Nanobody Mutations at the Surface of a Halobacteriales Monooxygenase

A glutamate juts from a helix of our target, the antibiotic biosynthesis monooxygenase from Halobacteriales, placing a negative charge beside a largely hydrophobic patch. We follow a nanobody at this site through rounds of mutation, each made on the best design so far and compared with it. Every structure here is predicted, and every verdict on binding comes from scoring those modelled interfaces rather than from measurement.

The target sequence: MIVLNASIPIDPDSHETAVEAATELAERSREEDGVIDYRVALDIEDDATLRVFEQYEDDAAVQSHMGSDHFEAFQGRIPEFVAGDVELHRFDVSEKSRMM

The starting nanobody: EVQLVESGGGLVQAGGSLRLFCAASGFTFSSYWMAWLRQAPGKRREWVAMISRSGGTLYADSVKDRFTISRDNAKNTVSLQMNSLKPEDTAIYFCAAALLGFRILNLPPDHWGQGTQVTVSS

A model of the two together, with the target as the first chain:
Amino acid sequence: MIVLNASIPIDPDSHETAVEAATELAERSREEDGVIDYRVALDIEDDATLRVFEQYEDDAAVQSHMGSDHFEAFQGRIPEFVAGDVELHRFDVSEKSRMM
Amino acid sequence: EVQLVESGGGLVQAGGSLRLFCAASGFTFSSYWMAWLRQAPGKRREWVAMISRSGGTLYADSVKDRFTISRDNAKNTVSLQMNSLKPEDTAIYFCAAALLGFRILNLPPDHWGQGTQVTVSS
Repeated sequence: MIVLNASIPIDPDSHETAVEAATELAERSREEDGVIDYRVALDIEDDATLRVFEQYEDDAAVQSHMGSDHFEAFQGRIPEFVAGDVELHRFDVSEKSRMM
Repeated sequence: EVQLVESGGGLVQAGGSLRLFCAASGFTFSSYWMAWLRQAPGKRREWVAMISRSGGTLYADSVKDRFTISRDNAKNTVSLQMNSLKPEDTAIYFCAAALLGFRILNLPPDHWGQGTQVTVSS
């Protein structure tokens, strides 16, 4: 299992555009085979930062997502709302256990 | 071996035009975002133009409406048409490739060439 975490600093003047683009991204991404979950949130402590939480079955699912039309479309819109560097971290997960 | 080889740089008068070319080899060209970066003396390297796998284009504000990026997946080439050149466009121009387009925005890309010098005289 693979987890990706992203942070996207957004220009407050483009907040609505950023939320719209990220909403479409999340909805399309959850329809992909091998995407376990794909969520976007605003950071409670900084509502000018989008947080993206992604879970994949395997690396093939990650590669398929990276090549998808909806991910390409999202990347083309980033300059419309980004206010700083986008960060993306990959976690290779050996086990996911439900605690609650 | 990945190679990106730029050509078409040179000296041009302000207001003139120049076309840069990049020949790519050693990777699946059609799977990559392609871009042009530039570095002026004493300045940071910056992205100038980028083109997605599907042909969607993006430009830095400083070159918007003056520069045009295009790609030819059959020939594994990308080009940059530069019109209405200004002295501030003087830089080394680099061809770049990335699987993820945001790598071009954040830098560094996955691959880049050695660059070609563009000098715009007043």

Numbering runs sequentially along each chain, not by an antibody scheme. The glutamate is target Glu72, and at the start it meets the binder's Trp33 in CDR1 and Ser52, Arg53 and Ser54 in CDR2. Nearby, binder Leu58 rests against target Gly76, while CDR3 stretches from the target's Met66 and Phe71 to its loop at Asp85 and Val86.

What happens when the first round pairs R53G with L100W? The variant scores far below the start. Binder Arg53 has a salt bridge to target Glu72 and a hydrogen bond to the Met66 backbone, while binder Leu100 lies against target Met66 and Phe71. The mutant cannot be placed reliably. Glycine removes a side chain and tryptophan adds bulk, and either could be responsible.

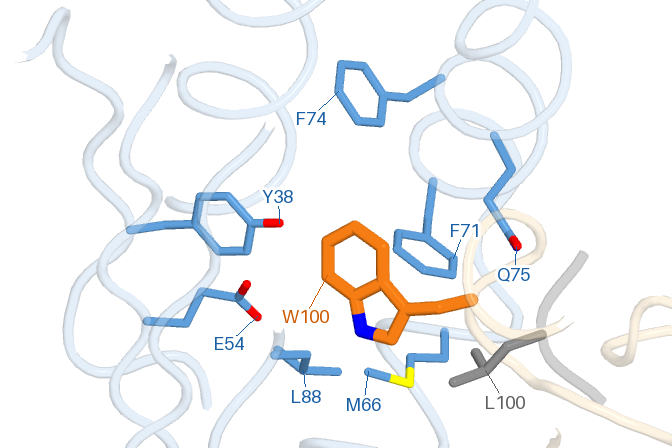
L100W near target Met66, Phe71 and Leu88, with the old side chain gray, the new one orange and target residues blue. Here and below, any dashes link polar atoms that lie close in one sampled model; the text goes by what most predictions agree on, which may be fewer bonds.

How does N106Y fare in CDR3? It is predicted to diminish binding greatly. Binder Asn106 sits against target Asp85 and Val86 and hydrogen bonds to the Val86 backbone. With tyrosine, no dependable complex emerges, perhaps because a long aromatic side chain cannot meet that backbone as a short amide does.

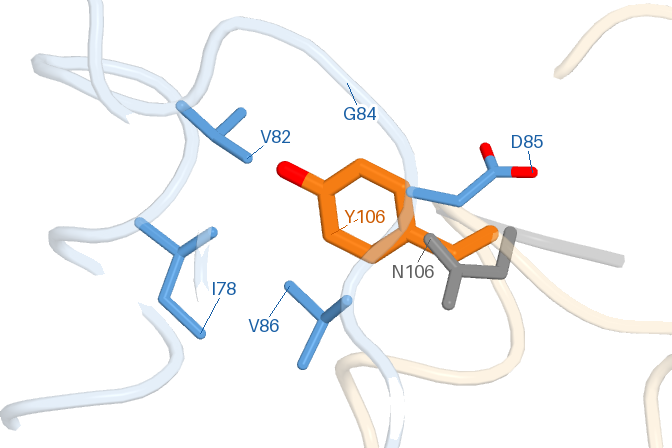
N106Y, overlaid on the earlier design's pose, beside target Gly84, Asp85 and Val86.

What about R53S alone? This too scores far below the start, and its placement is uncertain. Serine is polar, but it lacks the charge and probably the reach for arginine's links to target Glu72 and Met66, and it seems to offer nothing in exchange.

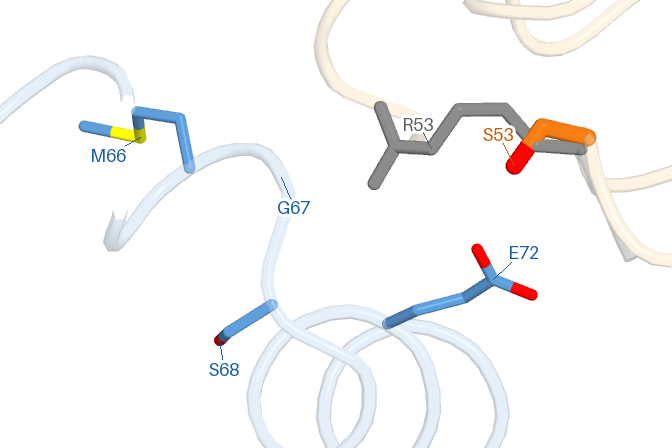
R53S, overlaid on the earlier design's pose, near target Met66 and Glu72.

Suppose we introduce aromatic rings with R53Y and L105F? Predicted binding diminishes sharply. Tyrosine gives up the binder's salt bridge, and phenylalanine may crowd the spot where binder Leu105 meets target Ile78 and Pro79. Without a trustworthy model of the pair, we cannot divide the blame.

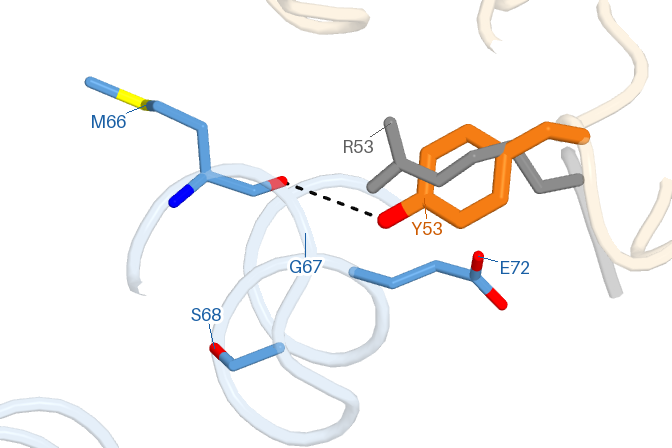
R53Y with target Met66, Gly67, Ser68 and Glu72.

What do you expect from R53P with G101A? Together they are predicted to boost binding, and both are carried forward. Binder Pro53 leans on target Glu72 without arginine's polar bonds. Binder Ala101 keeps the backbone hydrogen bond to target Gln75 and adds packing against it, though binder Phe102 loses its own backbone bond to that glutamine. The salt bridge is therefore dispensable in this setting. Both mutations restrict backbone motion and may steady their loops, but neither can take the credit alone.

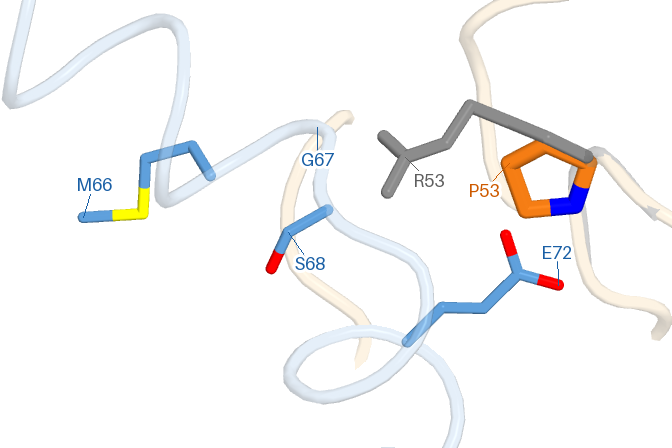
R53P near target Met66 and Glu72.

From this new base, where do L100N and F102W lead? They score far below the best design so far, with no convincing arrangement on the target. Before the change, binder Leu100 touches target Phe71, and binder Phe102 touches target Val86. A polar amide may suit this greasy surface poorly, the larger ring may not fit, or both.

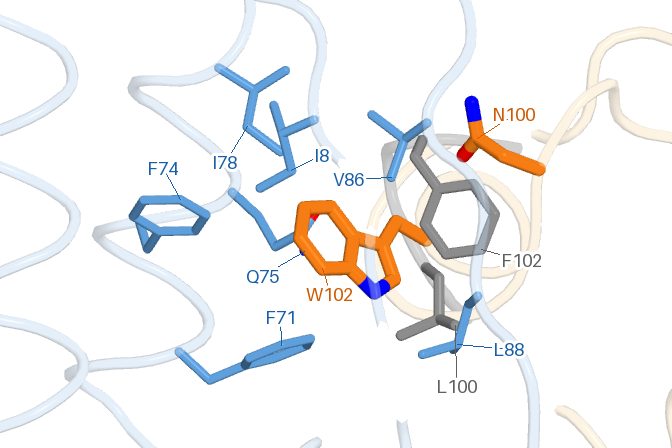
F102W and L100N among target Phe71, Ile78, Val86 and Leu88.

How does the site respond to S52Y? The mutation is predicted to diminish binding. Binder Ser52 both touches target Glu72 and hydrogen bonds to it. Tyrosine keeps the touch and reaches target Gly76, but the bond disappears, suggesting that a well-placed hydroxyl is worth more here than added surface.

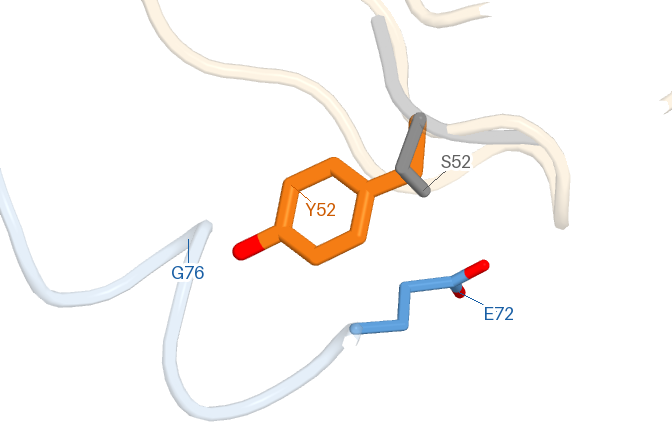
S52Y beside target Glu72 and Gly76.

What if L105V shortens a CDR3 side chain? It scores above the best design so far and is kept. Where leucine presses against target Ile78 and Pro79, valine only grazes them and Val82, and binder Pro53 also eases away from target Glu72. The contacts do not explain this gain.

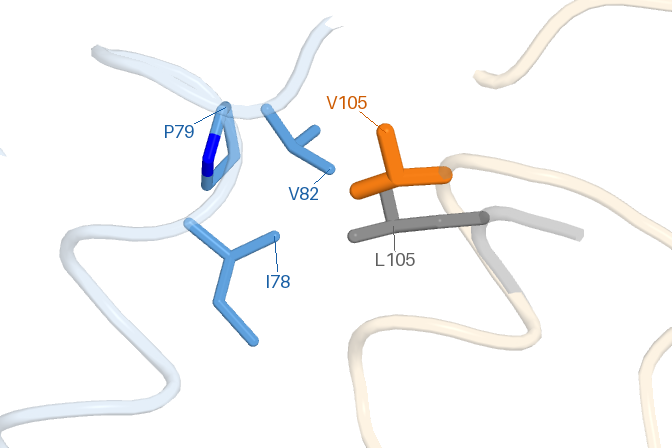
L105V with target Ile78, Pro79 and Val82.

What does a charge do, introduced by L58D? It is predicted to diminish binding severely, leaving the nanobody's position unresolved. Binder Leu58 at this stage covers target Gly76 and Pro79. Aspartate would probably have to shed water there with no positive partner to compensate.

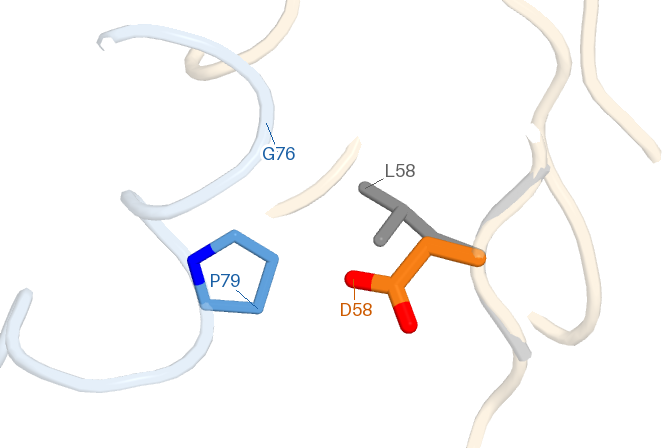
L58D, overlaid on the earlier design's pose, by target Gly76 and Pro79.

And W33N, over in CDR1? This round scores far below the best design so far. Binder Trp33 spreads across target Glu72 and Gln75, whereas the asparagine variant yields no reliable complex. Even polar residues offer carbon chains to lean on, and a small amide likely cannot cover them as the broad ring does.

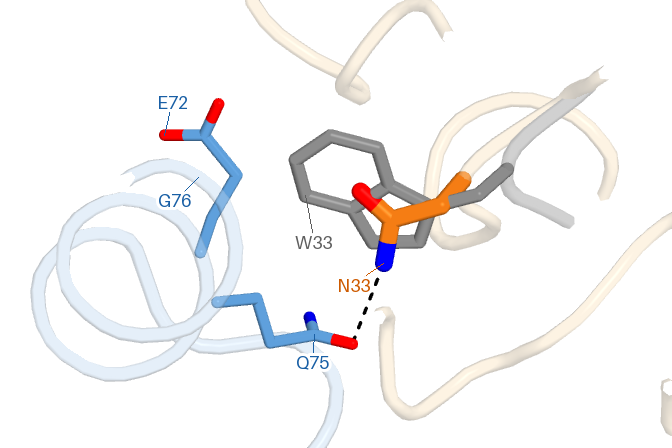
W33N facing target Glu72, Gln75 and Gly76.

How do the polar swaps S54N and N106D turn out? They greatly diminish predicted binding, and the model settles on no clear placement. Binder Ser54 normally hydrogen bonds to target Glu72, while binder Asn106 now bonds to the target's Gly84 backbone and touches Asp85. Aspartate lacks the amide's hydrogen bond donor and may repel that acidic neighbour, although the larger residue at binder position 54 could also be at fault.

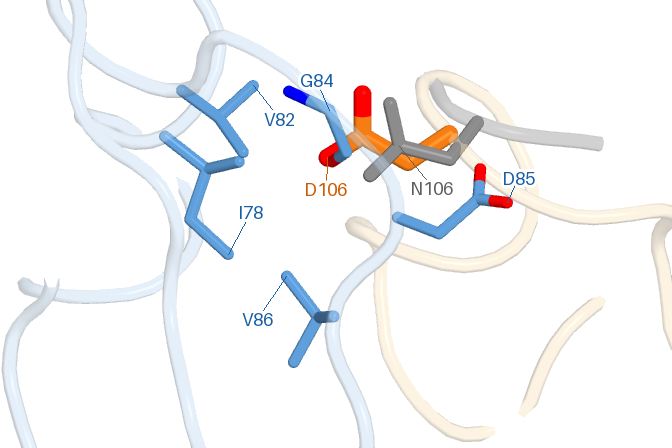
N106D, overlaid on the earlier design's pose, near target Gly84, Asp85 and Val86.

What comes of L100Y by itself? It scores below the best design so far. Binder Leu100 contacts target Phe71, and tyrosine extends this to target Met66 and Leu88. Wider contact need not mean a better fit: the ring's bulk or its hydroxyl may carry a cost among these nonpolar residues.

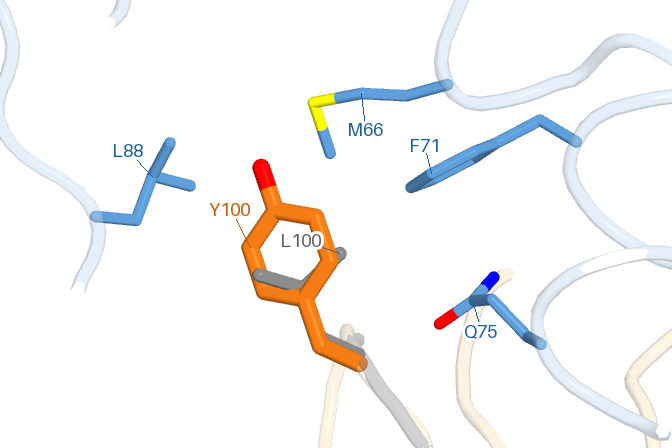
L100Y among target Met66, Phe71, Gln75 and Leu88.

What if L100N comes with A101G? The pair is predicted to diminish binding steeply, and no credible complex results. It removes the leucine lying against target Phe71 and the methyl group beside target Gln75. Both variants containing L100N fare badly, which casts suspicion on a polar residue there, but neither isolates it.

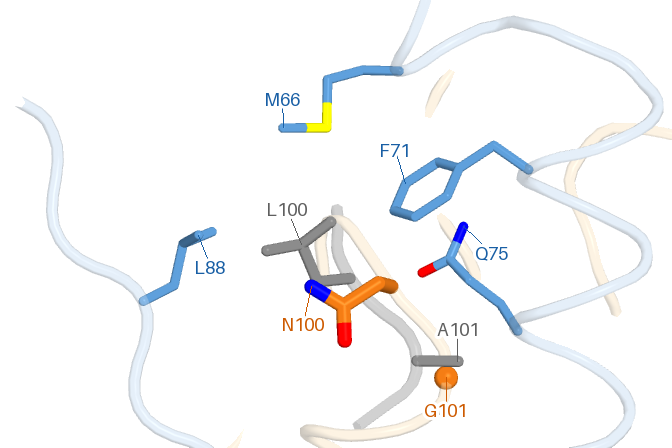
L100N and A101G, overlaid on the earlier design's pose, near target Phe71 and Gln75.

Where would you place S52F? It scores far below the best design so far. Like tyrosine, binder Phe52 lies against target Glu72 and Gly76 without serine's hydrogen bond. Covering a carboxylate with a nonpolar ring is probably costly, though the contacts do not show why this loss is the larger one.

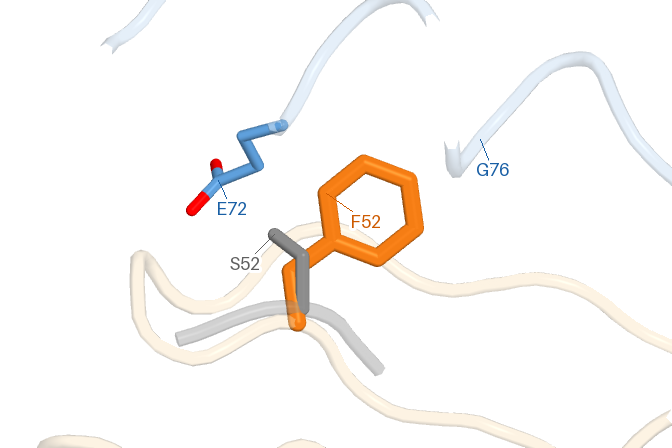
S52F beside target Glu72 and Gly76.

How about L58V? It is predicted to boost binding and joins the best design so far. Binder Val58 stays on target Gly76 but lets go of Pro79. Meanwhile binder Met50 gains contact with that proline, and binder Val105 settles against target Ile78. A smaller side chain that remains hydrophobic, unlike aspartate, may let its neighbours draw closer.

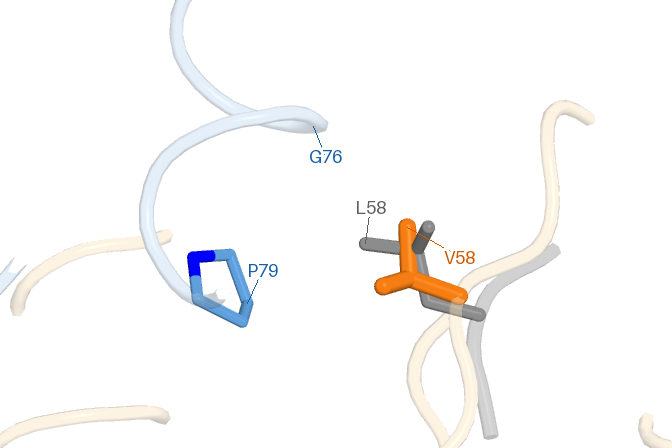
L58V by target Gly76 and Pro79.

What follows when W33R and P53K bring positive charges toward the glutamate? The variant scores far below the best design so far and cannot be positioned with confidence. Binder Trp33 by now covers target Glu72, Gln75 and Gly76, while binder Pro53 only brushes Glu72. Losing the ring is a plausible cause, given W33N, but losing proline's stiffness may matter too.

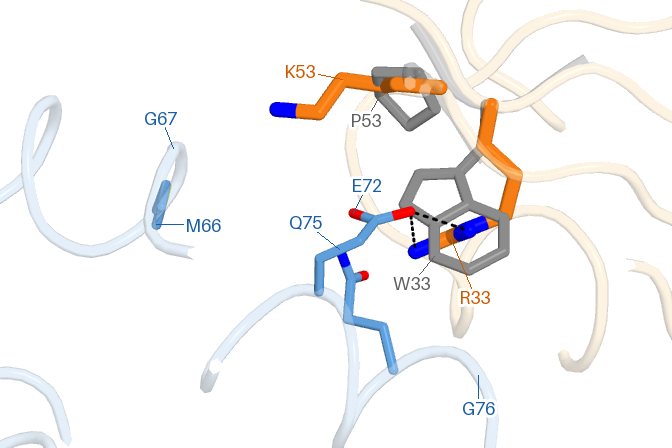
W33R and P53K around target Glu72, Gln75 and Gly76.

And what of S52R with N106L? Predicted binding is greatly diminished, with no well-defined complex to inspect. The mutations remove the binder hydroxyl that bonds to target Glu72 and the amide that now bonds to the target backbone at Gly84 and Val86. Arginine may be too long for serine's place, and leucine's side chain cannot hydrogen bond, so either could contribute.

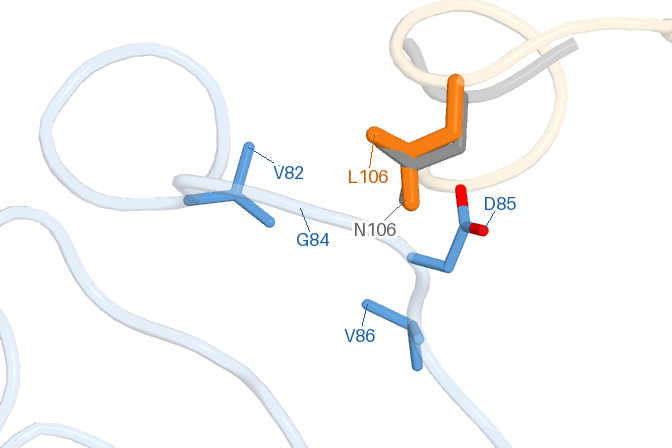
N106L beside target Val82, Gly84, Asp85 and Val86.

The best design overall carries R53P, L58V, G101A and L105V. It scores far above the start, and its interface is predicted with confidence.

Its sequence: EVQLVESGGGLVQAGGSLRLFCAASGFTFSSYWMAWLRQAPGKRREWVAMISPSGGTVYADSVKDRFTISRDNAKNTVSLQMNSLKPEDTAIYFCAAALLAFRIVNLPPDHWGQGTQVTVSS

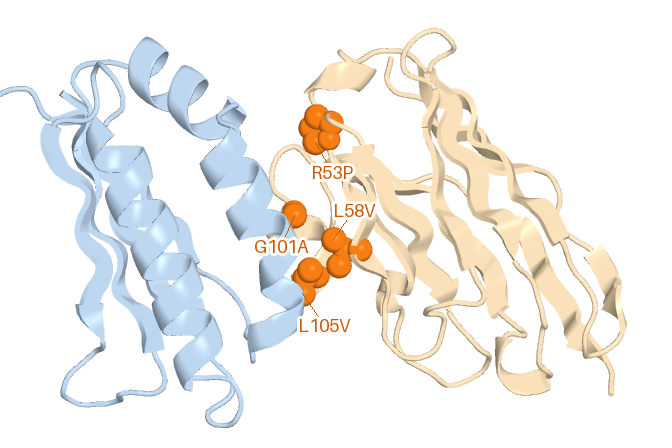
The whole final complex, with the target pale blue, the binder pale orange and side chains that differ from the start as orange spheres.

What, then, does this target want from a binder? Around target Glu72, the predictions favor small hydrogen bond donors, the binder's Ser52 and Ser54, beside the broad ring of Trp33. At the target's Gly84 and Val86 backbone, they favor the neutral amide of binder Asn106. The remaining contacts are mostly hydrophobic: binder Leu100 on target Phe71, binder Phe102 on target Ile78 and Val86, and the binder's Met50 and framework Trp47 on target Pro79.

Compact side chains do well, with valine preferred to leucine at binder positions 58 and 105, and Pro53 and Ala101 favored as a pair, the alanine holding a backbone hydrogen bond to target Gln75. In the binder, the predictions argue against aromatic rings at 52, tyrosine at 100 or 106, a negative charge at 58 and a small polar replacement for Trp33. They favor a close fit that preserves the short polar side chains' hydrogen bonds over added bulk or charge.